An antibody Fv against a bacterial DUF2442 domain-containing protein

The target, a bacterial DUF2442 domain-containing protein: MNPRVKDVKPNQDYTITLTFDNNEVKIFDMKPYLNKGIFEELNDINLFNTVKPFLGSIQWKNGQDLCPDTLYLDSKSLTKVSS

The starting Fv: VH: EVQLQESGPSLVKPSQTLSLTCSVTGDSVTSYLWSWIRKFPGNKLEYMGYIDFEGDTKYHPSLKSRISITRDTSKNQYYLQLNSVTTEDTATYYCASEDDLVWGAGTTVTVSS VL: DIVLTQSPATLSVTPGDSVSLSCRASQSVEKDLHWYQQKSHESPRLLIKYASTRASGIPSRFSGSGSGTDFTLSINSVETEDFGMYFCQQDLYEIDTFGGGTKLEIK

Predicted complex (target, then binder):
Amino acid sequence: MNPRVKDVKPNQDYTITLTFDNNEVKIFDMKPYLNKGIFEELNDINLFNTVKPFLGSIQWKNGQDLCPDTLYLDSKSLTKVSS
Amino acid sequence: EVQLQESGPSLVKPSQTLSLTCSVTGDSVTSYLWSWIRKFPGNKLEYMGYIDFEGDTKYHPSLKSRISITRDTSKNQYYLQLNSVTTEDTATYYCASEDDLVWGAGTTVTVSS
Amino acid sequence: DIVLTQSPATLSVTPGDSVSLSCRASQSVEKDLHWYQQKSHESPRLLIKYASTRASGIPSRFSGSGSGTDFTLSINSVETEDFGMYFCQQDLYEIDTFGGGTKLEIK
């Protein structure tokens, strides 16, 4: 099972910084999603900034969420686990 | 899509410094993690180290006294410097995007008198 | 140091055979295990990322499984272009490590 999200920080450039429960820190780019269905509302930066951890993933105030495996597998690393 | 291309000399004399350049397109060298990997004759791979988004580096312990990874953000390039080379440093050198798992084409460096 | 042990060192097969390649880690690397193909004089080509996710453009005959310490790359119905070297890589910890490789060769 892939690591799960324990913390999230929205960024001004429509990326989100994710901290996973194995202490990896990764960045996920939301820009490709912002013209697709329920995610279009997230173009409003005030709504985008409502993101919070939810059940090992993330969720915005209006109920948008993403698969936790998508978050881990498609994010890019900012740090690595110390050995 | 990220693309990486190594450049530098193909022949270096023992005791000299090996210097290689990685030219990156499709992403910024100030983002994420950028690495150097080498493949020895006999197909053994060694991860040499990386430079991160803040410019901080981590190196393989066996190379720590000889290796330097740096970058030039204006050229979107990052560099490998390996001091005091011996024939055991003969290898094909690759730069790679750690996160996209994309490798450059590789450049073969022979260390010989 | 995380040691990745690949077995077998060589697989000799006929096109159409199905094969499994093993990569075993000396300690858990969770799902952060990737598989590459490398043919002579080429750069490594990513096949499987995060143990089981096929990279873009990789044929469905390639699949990966495992987590923690035991990982498998499967090739269903080997084709002539599949012969070459196969490596595993872990990138969970600060310094990546690679397996010693498995050579897939024609019988």

Binder residues carry H: or L: for the heavy or light chain, target residues have no prefix, and numbering is sequential along each chain. All structures and binding outcomes here are computed, not measured.

The site is mainly the target's C-terminal stretch, running from helical Y72, L73 and D74 into the loop from K76 to S83, together with strand residues E24, K26 and I27 and loop residues such as N2 and N22. The heavy chain meets I27 and the segment from K76 to K80, pairing acidic side chains with both lysines. The light chain covers the helix, E24, K26 and the tail from K80 onward. Each mutant is built on the best design so far, the template, and compared with it.

The model says H:L33->I weakens the interface. The leucine, in CDR-H1, rests against S77 and K80, whereas the mutant cannot be placed on the target with confidence. The two side chains are equally large and hydrophobic, so the cause is probably shape, with isoleucine branching closer to the backbone.

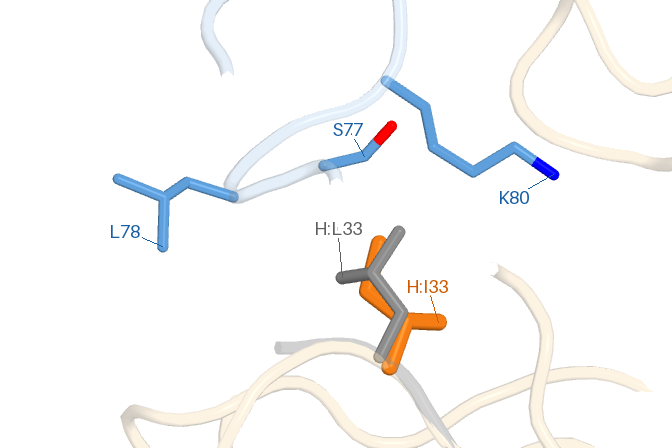
H:L33->I beside S77, L78 and K80, with the old side chain gray, the new one orange and target residues blue. Each close-up shows one of several predicted models, with close polar atoms joined by dashes; a bond that most other predictions lack is treated as absent in the text.

Against the template, H:D99->S likely wins on binding. In CDR-H3, the aspartate touches K76 and S77 and hydrogen-bonds to both the side chain and backbone of S77. Serine keeps the K76 contact and the backbone bond. Around it, H:L33 reaches L78, and H:E98 and H:D100 settle against K80 and K76, although L:D32 loses its packing with Y72. A smaller, neutral residue between two acids may let the loop sit closer. This mutant becomes the template.

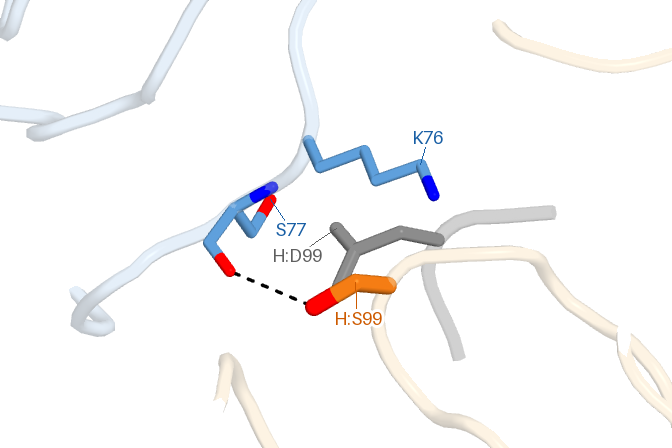
H:D99->S with K76 and S77.

Carrying L:Y93->M, the binder is predicted to be impaired in binding. The CDR-L3 tyrosine lies against V81 and S83, while methionine shows only a backbone hydrogen bond to K80. A flexible chain seems a poor substitute for a broad ring along the target's tail.

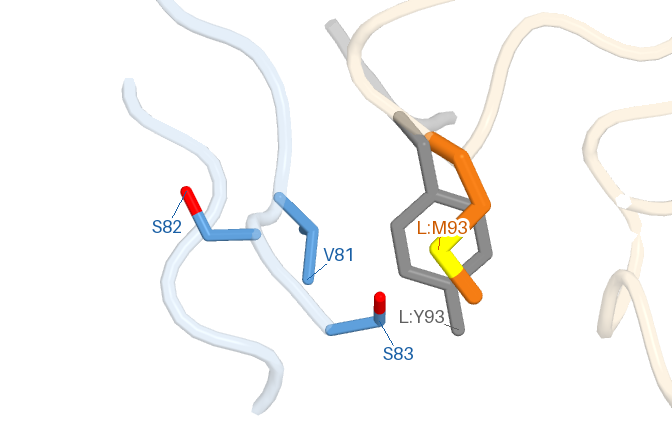
L:Y93->M with V81, S82 and S83.

The mutant H:Y32->F + L:D32->N + L:L92->I is expected to outperform the template. H:F32 keeps the tyrosine's contacts with I27 and K76 and adds L78, while neighboring H:L33 gains T79. L:N32 removes a negative charge close to E24 but gives up a hydrogen bond to Y72. L:I92 only grazes V81, where leucine touched E24 and V81 and made a backbone hydrogen bond to the latter. L:E30 also draws away from N22 and E24. Better hydrophobic packing and less repulsion are plausible reasons, though no single mutation can take the credit. All three are carried forward.

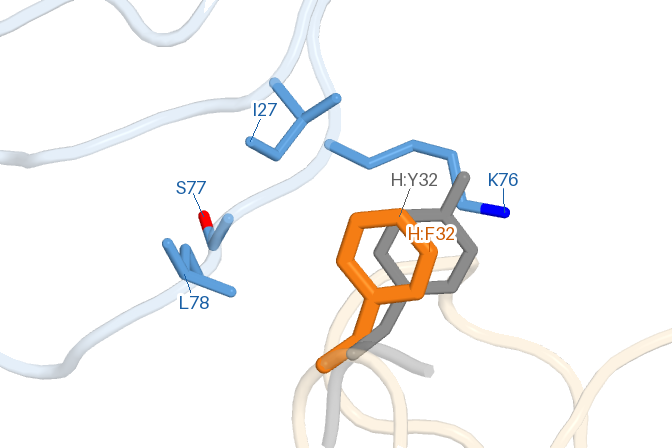
H:Y32->F with I27, K76, S77 and L78.

Predicted binding for H:D100->P is lower than for the template. The aspartate forms a salt bridge with K76, and proline makes no lasting contact. The bond from H:S99 to the S77 backbone goes too, as does some packing with T79 and K80. New hydrogen bonds to K80, N22 and E24 elsewhere evidently do not compensate. Both the missing charge and proline's constraint on CDR-H3 could contribute.

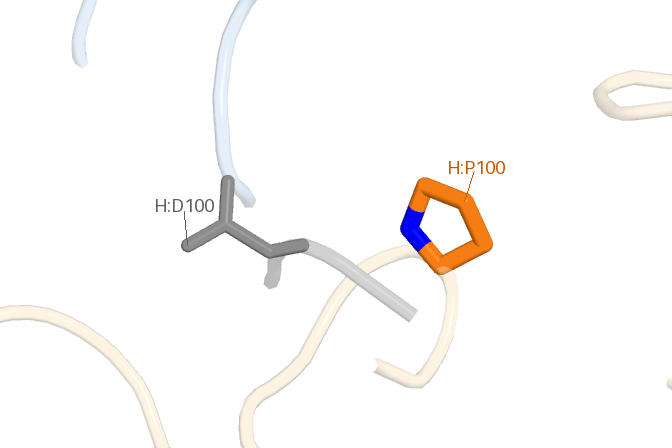
H:D100->P, with the old binder laid onto the new pose and no target residue close enough to draw.

The model says H:D100->Y + L:K31->Y + L:E94->S greatly weakens the interface. No reliable complex emerges. In the template, L:K31 merely brushes N2 and L:E94 touches S82, while H:D100 holds K76. Losing that salt bridge is a natural suspect, given the proline result, but the other mutations may share the blame.

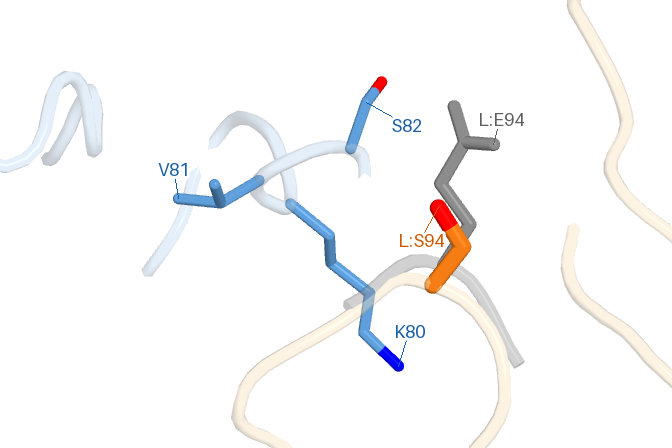
L:E94->S with K80, V81 and S82.

Against the template, H:L33->A + H:E54->D + H:S99->Y likely loses by a wide margin. The binding mode becomes uncertain. H:E54 has no consistent contact to lose, but alanine removes most of a side chain that spans S77 to K80, and tyrosine puts a ring where serine fits against K76 and S77. A cavity at one position and crowding at the other could each be damaging.

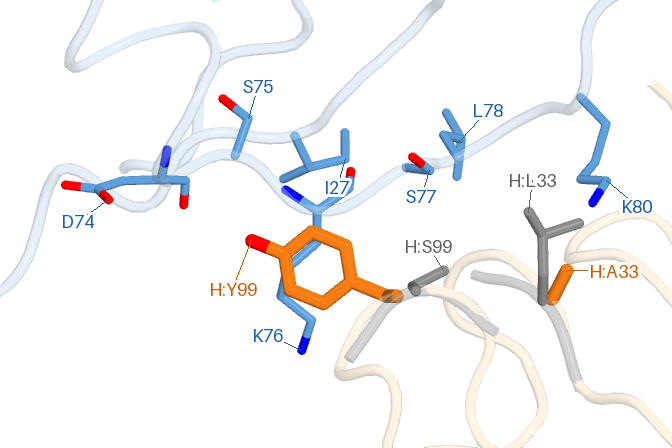
H:S99->Y and H:L33->A laid onto the template's pose, with target residues including K76, S77, L78 and K80.

With H:S99->F + L:N32->D, the binder is computed to be severely impaired. Again there is no dependable pose. A ring replaces the serine that bonds to the S77 backbone, and an acid returns beside E24, which the asparagine only skims. Earlier templates bind in the model with that aspartate, so I suspect the phenylalanine more.

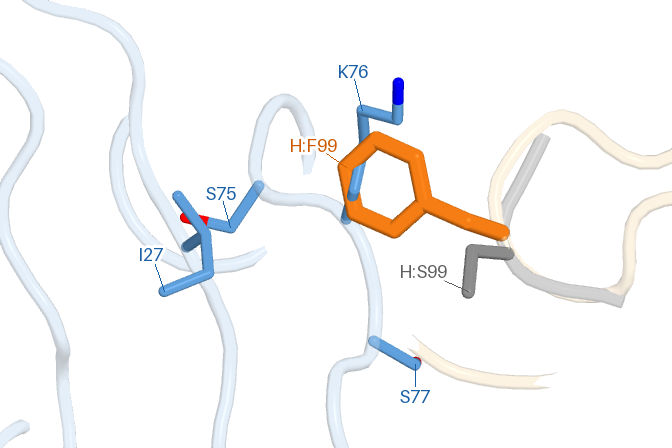
H:S99->F laid onto the template's pose, with I27, S75, K76 and S77.

The mutant H:F53->V + L:Y93->F is predicted to fall far short of the template. In CDR-H2, phenylalanine leans on L78, which valine hardly reaches. L:F93 still touches S83 but lacks the backbone hydrogen bond to K80, and L:E94 loses S82, while L:N32 gains a bond to Y72. Loosening both L78 and the tail may account for the drop, but the two effects cannot be separated.

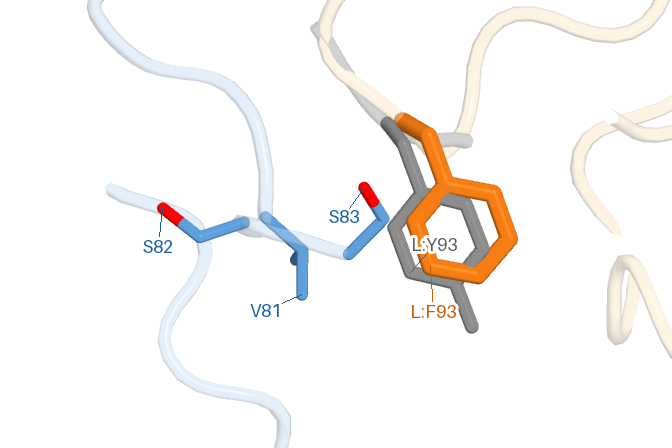
L:Y93->F with V81, S82 and S83.

Binding for L:E30->G + L:D91->S is expected to be stronger than for the template. Neither position does much directly: residue 30 has no stable contact before or after, and residue 91 stays at the fringe of K80. The gains are nearby, where L:N32 now hydrogen-bonds to E24, and L:I92 touches E24 and makes a backbone hydrogen bond with V81. Contacts from H:L33 to S77 and L:E94 to S82 lapse. Shedding negative charge may ease the light chain's approach to E24. The pair enters the template.

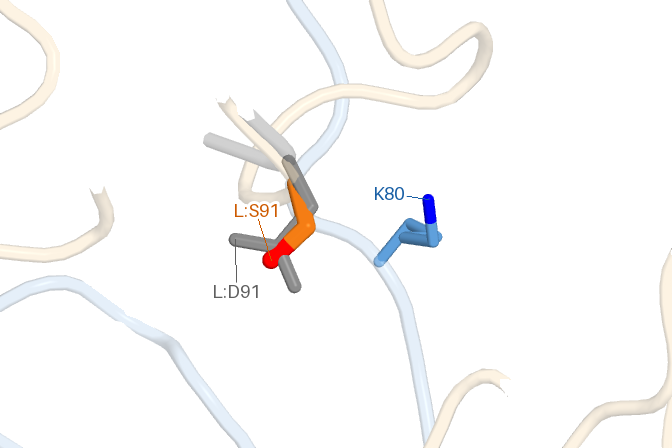
L:D91->S with K80.

The model says H:L33->Y + L:N32->S + L:I92->R sharply weakens the interface. The complex is no longer well defined, and all three original residues have jobs: H:L33 covers L78, T79 and K80, L:N32 bonds to E24, and L:I92 sits against E24 and V81. Arginine could in principle pair with E24, but nothing here shows it doing so, and the loss cannot be assigned to one mutation.

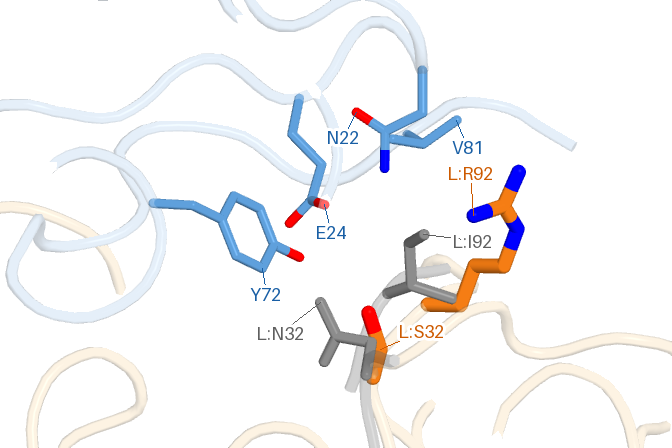
L:I92->R and L:N32->S laid onto the template's pose, with N22, E24, Y72 and V81.

Against the template, L:K49->R likely comes out ahead on binding. This framework lysine, just before CDR-L2, scarcely reaches L73. Arginine hydrogen-bonds to the L73 backbone and forms a salt bridge with D74. The charge is the same, so the benefit probably comes from the guanidinium group's greater reach and multiple donors. The arginine is kept.

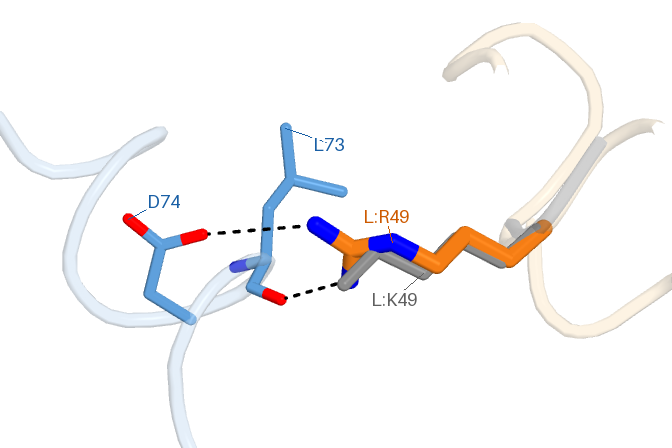
L:K49->R with L73 and D74.

Carrying H:S99->I, the binder is predicted to be badly impaired. Serine's fit against K76 and the S77 backbone gives way to a complex that cannot be modelled reliably. This time the mutation stands alone, and together with the tyrosine and phenylalanine mutants it suggests that the position does not accept bulky, hydrophobic side chains.

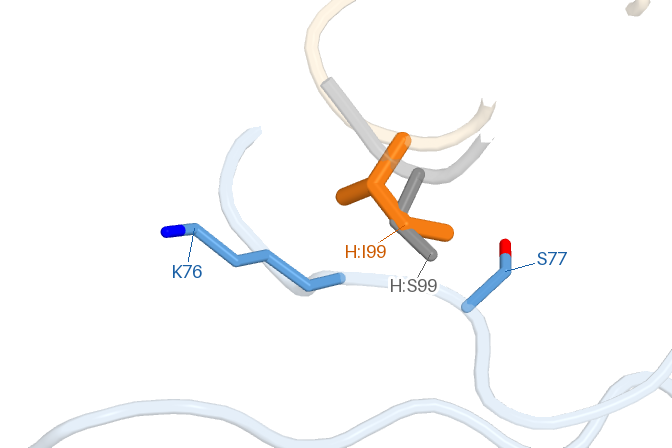
H:S99->I with K76 and S77.

The mutant L:Y50->I is computed to underperform the template by a long way. Isoleucine preserves the CDR-L2 contacts with Y72 and L73 but cannot make the tyrosine's hydrogen bond to K26. In the heavy chain, H:S99 loses its bond to S77 and H:D100 its packing with K76. Hydrophobic contact alone seems insufficient, and the tyrosine may help set the position of the whole Fv.

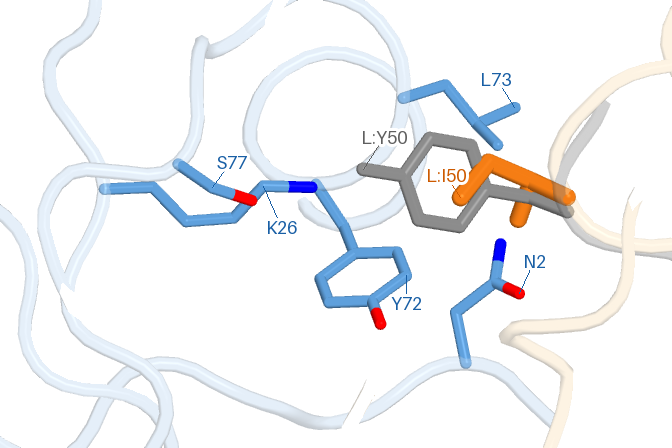
L:Y50->I with target residues including K26, Y72 and L73.

Predicted binding for L:Y93->D is weaker than for the template. Aspartate retains the backbone hydrogen bond to K80 but, like methionine, loses the contacts with V81 and S83. The bonds from L:N32 to E24 and L:I92 to V81 also disappear, although L:E94 regains S82. Here again, the tyrosine's coverage of the tail appears to matter.

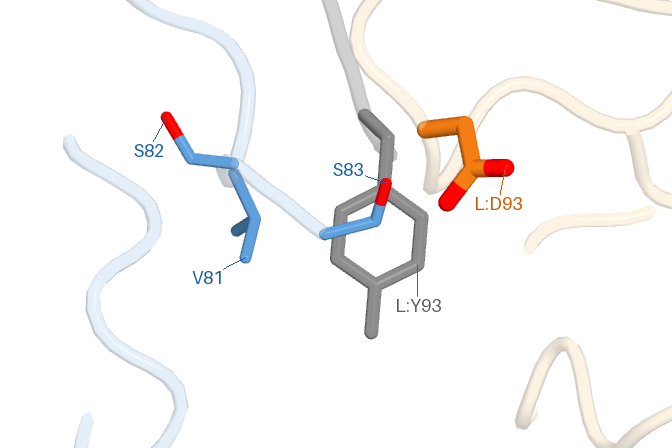
L:Y93->D with V81, S82 and S83.

The model says H:F32->Y + L:E94->R weakens the interface substantially. No trustworthy pose results. The first mutation restores a hydroxyl to the ring lying against I27 and K76, and the second reverses a charge at the edge of K80, V81 and S82. Tyrosine is tolerated in the starting design, so repulsion between the arginine and K80 is a reasonable guess, though untested on its own.

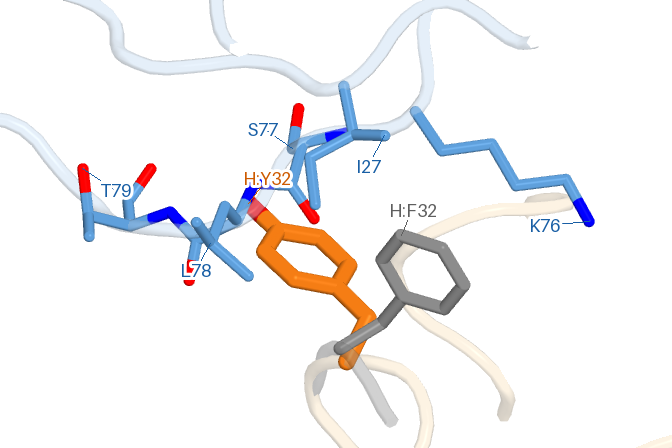
H:F32->Y laid onto the template's pose, with target residues including I27, K76 and L78.

The best design overall is the template produced by L:K49->R. It carries H:Y32->F + H:D99->S + L:E30->G + L:D32->N + L:K49->R + L:D91->S + L:L92->I, has a confidently modelled interface, and is predicted to bind far better than the start.

Its sequence: VH: EVQLQESGPSLVKPSQTLSLTCSVTGDSVTSFLWSWIRKFPGNKLEYMGYIDFEGDTKYHPSLKSRISITRDTSKNQYYLQLNSVTTEDTATYYCASESDLVWGAGTTVTVSS VL: DIVLTQSPATLSVTPGDSVSLSCRASQSVGKNLHWYQQKSHESPRLLIRYASTRASGIPSRFSGSGSGTDFTLSINSVETEDFGMYFCQQSIYEIDTFGGGTKLEIK

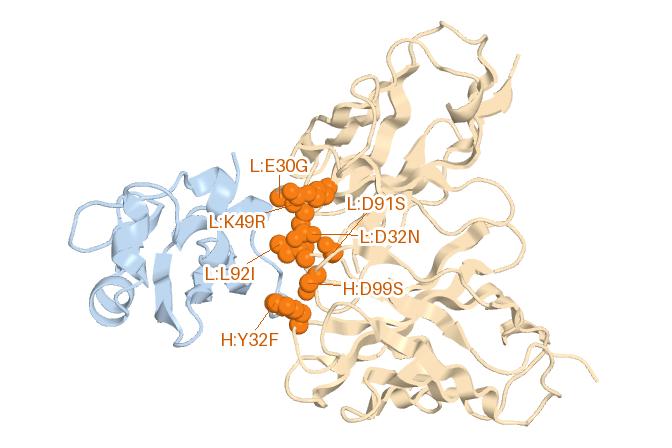
The final complex, with the target pale blue, the binder pale orange and side chains that differ from the start as orange spheres.

For this target, the predictions favor acids placed against the loop's lysines: H:D100 for K76, and H:E98 and L:D96 for K80. Between the heavy-chain acids they favor a small polar residue, H:S99, bonding to the S77 backbone. The surface around I27 and L78 suits the hydrophobic group of H:F32, H:L33 and H:F53, with leucine preferred to isoleucine at H:33 and H:Y50 also resting against K80.

On the light chain, they favor arginine at L:49 for L73 and D74, and tyrosine at L:50 to cover Y72 and L73 while bonding to K26. The tail is best served by tyrosine at L:93, with L:I92 alongside V81. Near E24, neutral residues such as L:N32 appear preferable to acids, though that evidence comes only from combined mutations. The changes to avoid, on these predictions, are hydrophobic bulk at H:99, loss of the acid at H:100, reshaping H:L33, and replacing either L:Y50 or L:Y93.